Fitting an antibody to a helical patch on a glyoxalase

A protein surface that mixes charged and nonpolar groups poses two problems at once. A binder must cover the nonpolar parts closely enough to exclude water, yet supply partners for the polar groups that lose their water in the process. The site considered here, on a glyoxalase from Bacillales, is such a surface: mostly helical, with acidic residues in the adjoining loops. The binder is an antibody Fv. All structures and changes in binding described below come from computation, not from experiment.

Target sequence: MELKHINLTVDNIGETREFLQTYFDFTLKTEAGKNPEVLLGKDGFILTLMQGKDVSYPKTFHIGFPQKSKEDVDNIHTSLKVAGYKVPDPKVTPHGYTFYIKAPGNFMIEVLAFI

Starting antibody: VH: EVQLVESGGGLVQPGGSLRLSCAASGFKIMINLMNWVRQAPGKGLEWVGEIQAKAKKGTTHYAESVKGRFTISRDDSKNSLYLQMNSLKTEDTAVYYCARVEYLKEGTKISDAGFDPWGQGTTVTVSS VL: DIVMTQTPLSLSVTPGQPASISCKSSQSLVNDDGDNLLNWVLQKPGQSPQRLIYEASRRASGVPDRFSGSGSGTDFTLKISRVEAEDVGVYYCMQRLDLSTFGQGTKLEIK

Here is the predicted structure of the unmutated complex.
């Protein structure tokens, strides 16, 4: 069996969806403004965004986007930093070259390349 | 590979309108600072205007010579940049280029590396 | 607006000899990080413009090392150590500190 679907509750569906479409290659499958909105990622992964109020996540909660190379991680990091997002520099960790960003929906995203 | 291709140039009378297109491939225009630059026959390069990335609200800025007459926009679903030119004058006759501002990362430093790529240009002739 | 002034506007050079082009800005091009936001752009005959130098002194990928940029603040120089026939074209400086502004261009010809 495969994990192919996650729902994330956010207080700002539209802003979170636009962020994911812009930087993480999601496409919107439902009409804009639905609750939930359904996004489709690579290889048919399904992400749903459900409306909540005053949403926060545990500080260690995150979702990950593995990249093919360090260069791909750096390209995404550069795009986000130039756009004005607060993004720490990528660092080498035991599982790869990694940085984290807080999405508009208040969950953390890990962008990494395995090394 | 990254590429820009302009289109929509042509012959138009003074006072007329024309819309130029710039199609991007190999990168997303919505996350980039995009520019229009023109070159009148036998003259130098003149910056026309810019549109900022979506994260910066797509804010536009224009050269004084075109302000109020030209509008820059983009269609993120088509990965295309546009220049709407209204109230055209003979002095608007030029080759029009689109260009991306490139940012380069070296270690922890991110540098503004100027315009790359440039498109091939599209010619606008404003003549009676 | 930041005004960019190039000198000379035209330059005729014997192959193998050096060339130097000056660019002056009406105000400092140093940003908050201490970088000089000055570019050099070459337009060869019949071609689109191409990037040569950014941040006053950094060569773009694929640009021969005979091209060098220097200067800071308001005064900048592009040097070609030994001019070759393929270097013919118009050279523009361009600032990126506040929007973008080009100099008038310097036409380089072979004598």
């Amino acid at each position: 069996m495969e994990l192919k679907h996650i729902n994330l509750t956010v207080d700002n569906i539209g802003e979170t969806r636009e962020f994911l479409q812009t930087y993480f290659d999601f496409t919107l499958k439902t009409e804009a403004g639905k609750n939930p909105e359904v996004l489709l990622g690579k290889d048919g992964f399904i992400l749903t965004l459900m409306q909540g109020k005053d949403v926060s996540y545990p500080k260690t909660f995150h979702i990950g986007f593995p990249q093919k190379s360090k260069e791909d991680v750096d390209n995404i990091h550069t795009s986000l930093k130039v756009a004005g997002y607060k993004v720490p520099d990528p660092k080498v960790t035991p599982h790869g070259y990694t940085f984290y960003i807080k999405a508009p929906g208040n969950f953390m995203i890990e962008v990494l390349a395995f090394i | 590979e990254v590429q820009l291709v302009e289109s929509g140039g042509g012959l138009v009378q003074p006072g007329g309108s024309l819309r130029l297109s710039c199609a991007a491939s190999g990168f997303k225009i919505m996350i980039n600072l995009m520019n229009w630059v023109r070159q009148a026959p036998g003259k130098g390069l003149e910056w026309v205007g810019e549109i900022q990335a979506k994260a910066k609200k797509g804010t536009t800025h224009y050269a004084e010579s075109v302000k109020g007459r030209f509008t820059i926009s983009r269609d993120d679903s088509k990965n295309s940049l546009y220049l709407q030119m209204n109230s055209l004058k003979t002095e608007d006759t030029a080759v029009y280029y689109c260009a991306r501002v490139e940012y380069l990362k070296e270690g922890t430093k991110i540098s503004d590396a100027g315009f790359d790529p440039w498109g091939q240009g599209t010619t606008v002739t404003v003549s009676s | 607006d930041i005004v960019m002034t190039q000198t000379p506007l035209s330059l005729s050079v014997t192959p193998g000899q050096p060339a130097s082009i000056s660019c002056k800005s009406s105000q400092s091009l140093v940003n908050d990080d201490g970088d000089n936001l000055l570019n050099w752009v070459l337009q060869k005959p019949g071609q689109s413009p191409q990037r040569l130098i950014y941040e006053a002194s950094r060569r773009a990928s694929g640009v021969p090392d005979r091209f060098s940029g220097s200067g800071s603040g308001t005064d900048f120089t592009l040097k070609i150590s030994r001019v070759e026939a393929e270097d013919v074209g118009v050279y523009y400086c361009m600032q990126r500190l506040d929007l973008s502004t080009f100099g008038q261009g310097t036409k380089l010809e072979i004598k």

Residues are numbered sequentially along each chain, not by an antibody convention. The starting contacts all come from the heavy-chain binding loops. CDR-H1 meets target T22, Y23 and D25, CDR-H2 meets target V82 and A83, and CDR-H3 reaches target D74, T78, K81, V82 and D89. Each variant is built on, and compared with, the best design so far, called the working design.

For heavy-chain K28R, the model predicts greatly impaired binding. The lysine, in CDR-H1, forms a salt bridge with target D25 and a hydrogen bond to the backbone of target T22. With arginine, the antibody cannot be placed reliably. Since the charge is conserved, the longer reach or broader tip may be at fault. The lysine stays.

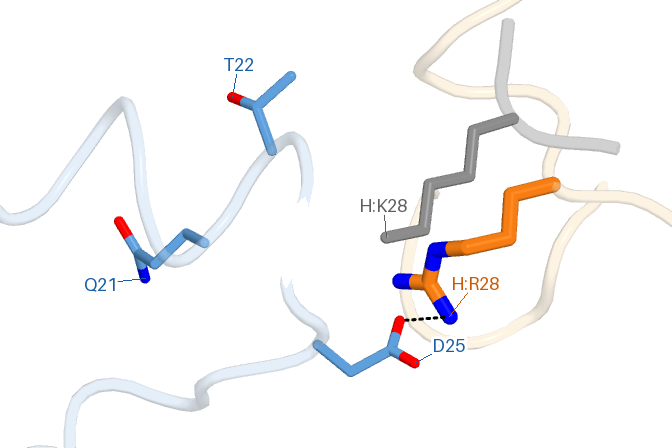
Heavy-chain K28R, with the old side chain in gray, the new one in orange, and target Q21, T22 and D25 in blue. Each close-up shows one of several predicted models, with close polar atoms joined by dashes; the description keeps to bonds found in a majority of the models.

Predicted binding by the heavy-chain A53V variant surpasses that of the working design. The alanine, in CDR-H2, makes no consistent contact, whereas valine rests against target A83. Its extra methyl groups probably close a small nonpolar gap. A53V enters the working design.

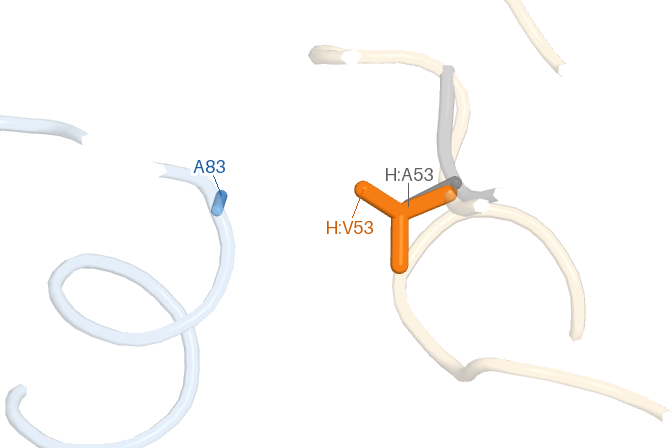
Heavy-chain A53V beside target A83.

Versus the working design, the heavy-chain I110V variant is probably the weaker binder. In CDR-H3, isoleucine lies against target T78 and K81, but valine, one carbon smaller, reaches only T78. Lysine has a hydrocarbon stem that makes a useful packing surface, and losing it plausibly accounts for the decline. Isoleucine is retained.

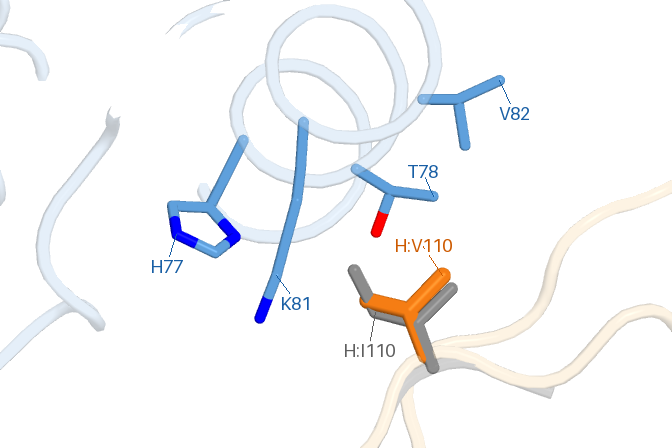
Heavy-chain I110V with target H77, T78, K81 and V82.

The computed outcome of heavy-chain A55L/K105T is a strongly destabilized complex. In the working design, A55 of CDR-H2 touches target Y85, while K105 of CDR-H3 lies against target D74 and forms a salt bridge with target D89. The variant gives no dependable structure. Threonine removes a charge and leucine may crowd its neighbors, but the effects cannot be separated. Neither mutation is kept.

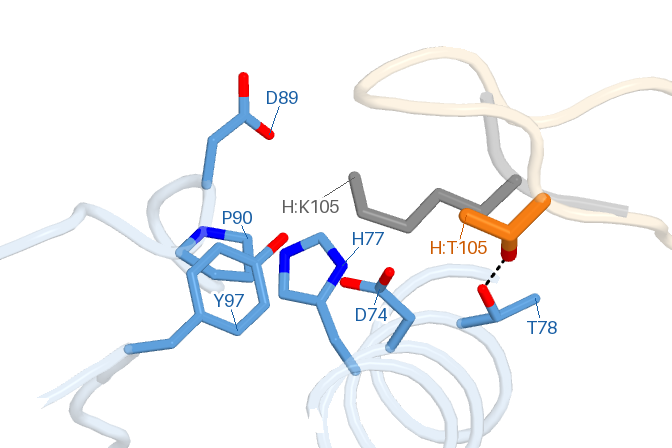
Heavy-chain K105T among target residues including D74, H77 and D89.

The heavy-chain I110Y variant should bind much less tightly than the working design. Isoleucine's fit against target T78 and K81 gives way to an uncertain arrangement. A rigid aromatic ring may be too bulky for this spot on the helix, and the mutation is dropped.

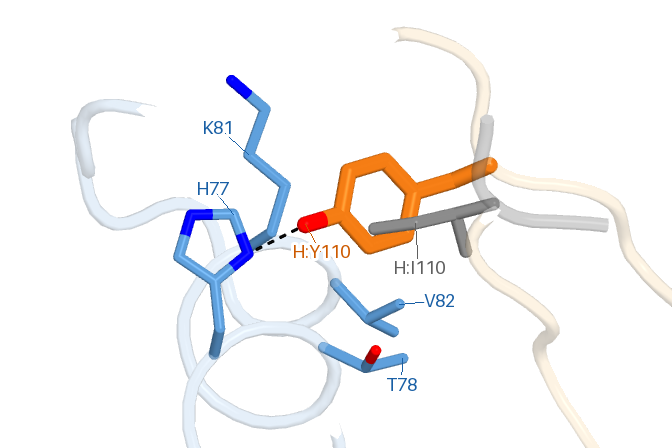
Heavy-chain I110Y near target H77, T78, K81 and V82.

For heavy-chain M30V/K54E/K105N, the model indicates severely impaired binding. Beforehand, heavy-chain M30 in CDR-H1 rests on target T22, heavy-chain K54 in CDR-H2 grazes the same threonine, and heavy-chain K105 engages target D74 and D89. The variant's contacts cannot be assigned. Removing two positive charges and adding a negative one probably suits an acidic site poorly, although shortening the methionine could also matter. All three mutations are discarded.

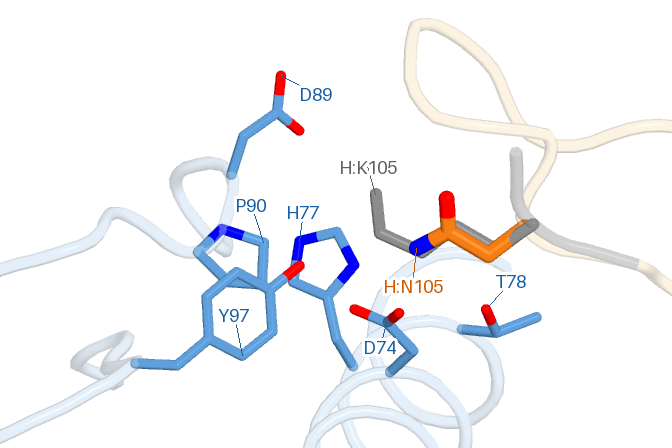
Heavy-chain K105N with nearby target residues, including D74, T78 and D89.

Modelled binding by the heavy-chain I110R variant falls far behind that of the working design. No credible bound structure replaces the one in which isoleucine covers target T78 and K81. Arginine is longer and would bring positive charge near that lysine, so both size and repulsion are possible causes. Isoleucine again stays.

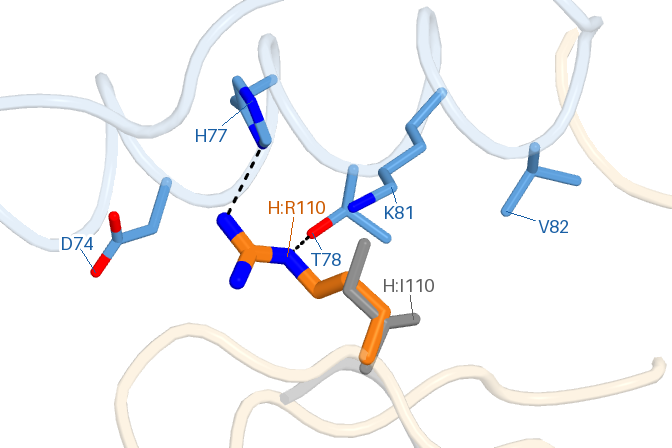
Heavy-chain I110R with target D74, H77, T78, K81 and V82.

Against the working design, the heavy-chain A55F/T108H variant is predicted to be much the weaker binder. The original alanine touches target Y85, and the threonine, in CDR-H3, touches target D89. Where the new rings would sit is unresolved. Both add bulk, but this pair alone cannot show which is responsible, and it is set aside.

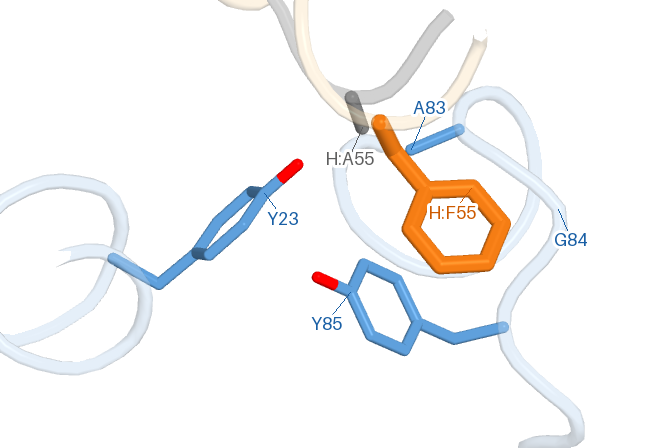
Heavy-chain A55F with target Y23, A83, G84 and Y85.

The predicted effect of heavy-chain A55M is to destabilize the complex. Methionine keeps alanine's contact with target Y85 and also reaches target Y23, so the contacts do not explain the loss. Crowding, or the cost of immobilizing a flexible side chain, may outweigh the added packing. Alanine is retained.

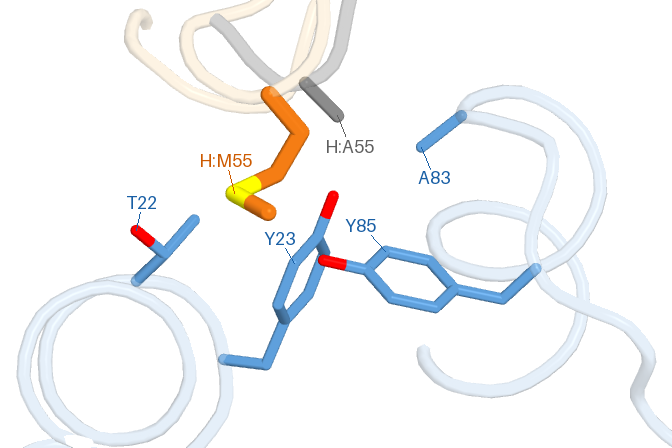
Heavy-chain A55M with target T22, Y23, A83 and Y85.

The heavy-chain Y103N variant is expected to bind far less tightly than the working design. The CDR-H3 tyrosine covers target V82, and with asparagine the model finds no convincing complex. A small polar amide is presumably a poor substitute for a broad ring against a nonpolar valine. Tyrosine stays.

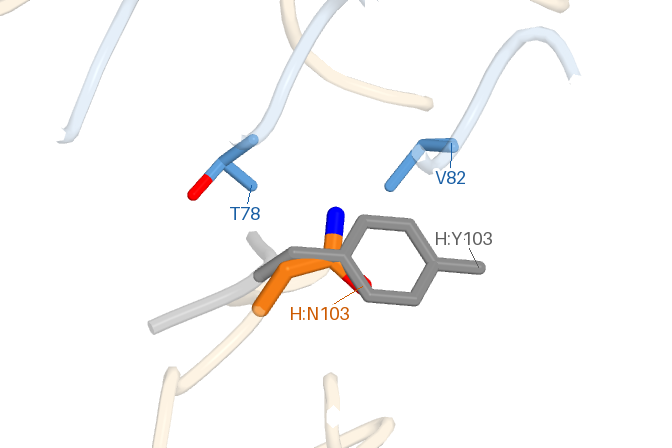
Heavy-chain Y103N beside target T78 and V82.

For heavy-chain K56M, the calculation gives sharply impaired binding. This CDR-H2 lysine donates a hydrogen bond to the backbone of target V82 and leans on target A83. The variant's placement is uncertain. Methionine is of similar length but lacks the charged amino group, which probably suits the exposed carbonyls at a helix end. The mutation is rejected.

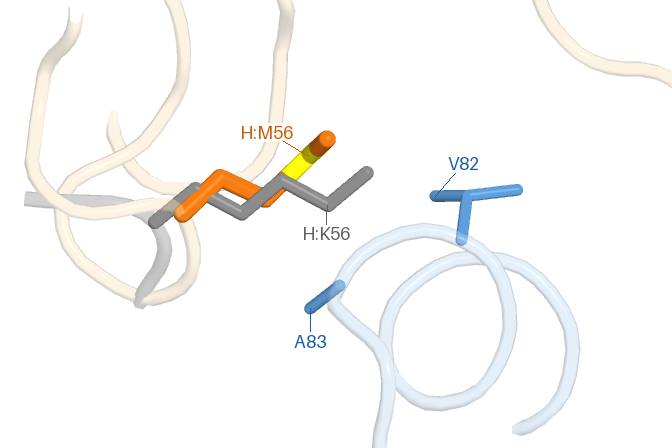
Heavy-chain K56M, with the variant superimposed on the earlier design's pose, beside target V82 and A83.

Computed binding by the heavy-chain K54R/K105R variant exceeds that of the working design. Heavy-chain R105 trades the lysine's salt bridge to target D89 for one to target D74. It also lies against target D74 and H77, and forms hydrogen bonds to target H77, T78 and the D74 backbone. Arginine's flat guanidinium group can serve several partners at once, making this network a plausible source of the gain, although neither mutation is tested alone. There are apparent costs: heavy-chain R54, where lysine only brushed target T22, sits near the like charge of target R17, and heavy-chain K56 loses its backbone hydrogen bond. Both mutations are carried forward.

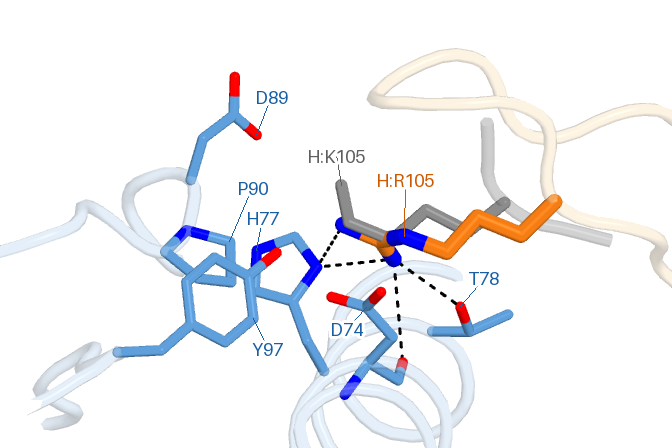
Heavy-chain K105R among target residues including D74, H77, T78 and D89.

Compared with the working design, the heavy-chain R105Y variant is likely a far weaker binder. Arginine's network with target D74, H77 and T78 gives way to a poorly defined complex. Tyrosine can form hydrogen bonds but offers no positive charge, which suggests that charge matters here, as the earlier threonine and asparagine variants also hint. Arginine stays.

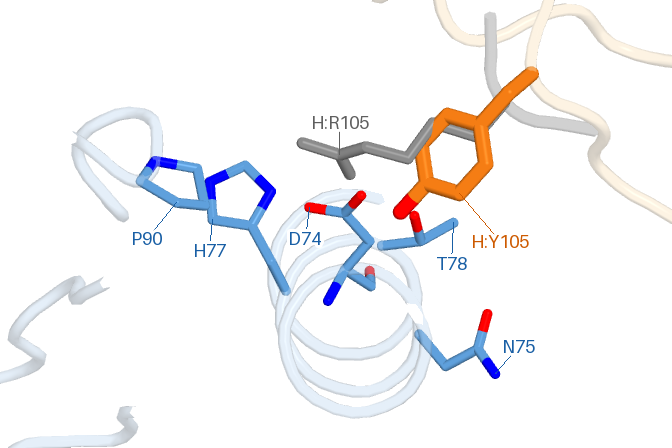
Heavy-chain R105Y, with the variant superimposed on the earlier design's pose, near target D74, H77 and T78.

The modelled outcome of heavy-chain I31W/T108H together with light-chain L38F is a more stable complex. In CDR-H1, isoleucine touches only target Y23, whereas tryptophan spreads across target Y23, I76 and S79 and forms a hydrogen bond to the target T22 backbone. Heavy-chain H108 turns threonine's simple contact with target D89 into a hydrogen bond. Light-chain position 38, in CDR-L1, has no lasting contact before or after. Elsewhere, heavy-chain R54 leaves target R17 and gains a hydrogen bond to target T22, while heavy-chain A55 parts from target Y85.

No single mutation can take the credit, and all three are kept. That histidine is tolerated here suggests, without proving, that phenylalanine is the difficulty in heavy-chain A55F/T108H.

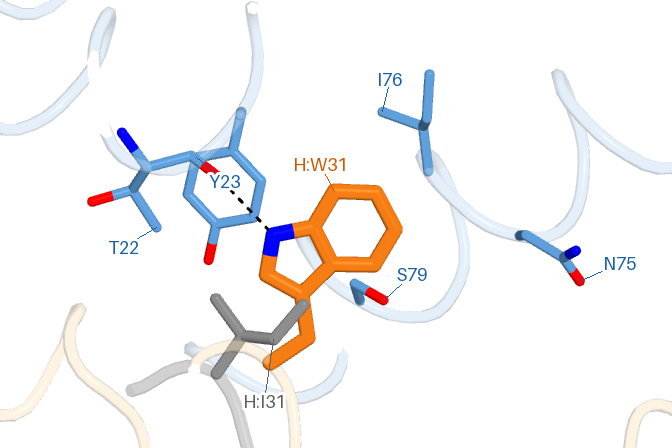
Heavy-chain I31W with target T22, Y23, N75, I76 and S79.

The heavy-chain E106I variant should bind more tightly than the working design. Neither side chain at this CDR-H3 position makes a persistent contact, and heavy-chain A55 loses a contact it has by now with target Y23, so the contacts leave the gain unexplained. Removing a negative charge near an acidic surface may help, or the loop's preferred shape may shift. The mutation is kept.

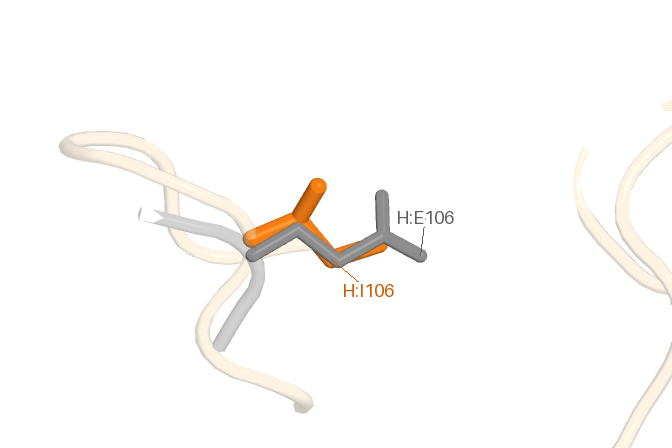
Heavy-chain E106I, with no target residue close enough to be drawn.

The best design overall carries heavy-chain I31W/A53V/K54R/K105R/E106I/T108H and light-chain L38F. It is predicted to bind far better than the starting antibody, and its interface is modelled with confidence.

Final antibody: VH: EVQLVESGGGLVQPGGSLRLSCAASGFKIMWNLMNWVRQAPGKGLEWVGEIQVRAKKGTTHYAESVKGRFTISRDDSKNSLYLQMNSLKTEDTAVYYCARVEYLRIGHKISDAGFDPWGQGTTVTVSS VL: DIVMTQTPLSLSVTPGQPASISCKSSQSLVNDDGDNLFNWVLQKPGQSPQRLIYEASRRASGVPDRFSGSGSGTDFTLKISRVEAEDVGVYYCMQRLDLSTFGQGTKLEIK

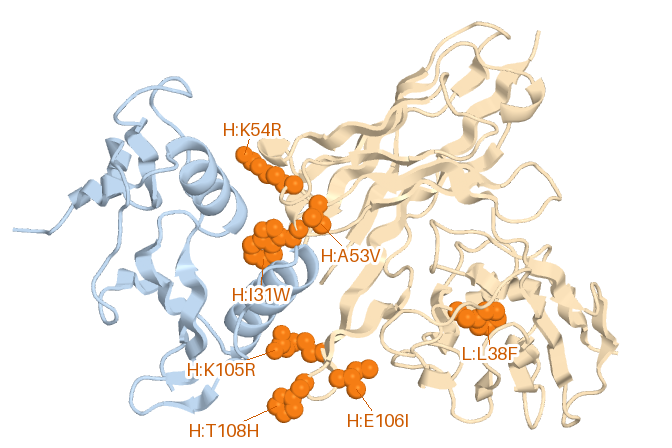
The whole final complex, with the target in pale blue, the antibody in pale orange, and side chains that differ from the start as orange spheres.

The predictions favor a binder that meets this target's acidic groups with positive charges and hydrogen-bond donors. In the final complex, heavy-chain K28, R54 and R105 form salt bridges with target D25, E18 and D74, respectively. Heavy-chain H108 bonds to target D89, and heavy-chain K56 again bonds to the target V82 backbone. Between these polar anchors, the favored side chains supply close packing: heavy-chain M30 on target T22, heavy-chain W31 across target Y23, I76 and S79, heavy-chain Y103 on target V82, and heavy-chain I110 on target T78 and K81. Heavy-chain V53 and I106 are also favored, though neither has a steady contact in the final model.

On the heavy chain, the predictions argue against enlarging A55, removing the charge at 56 or 105, placing a small polar residue at 103, or exchanging I110 for something smaller, aromatic or charged. Even a conservative mutation depends on its surroundings: arginine belongs to the favored design at 54 and 105, but at 28 the preference is for lysine.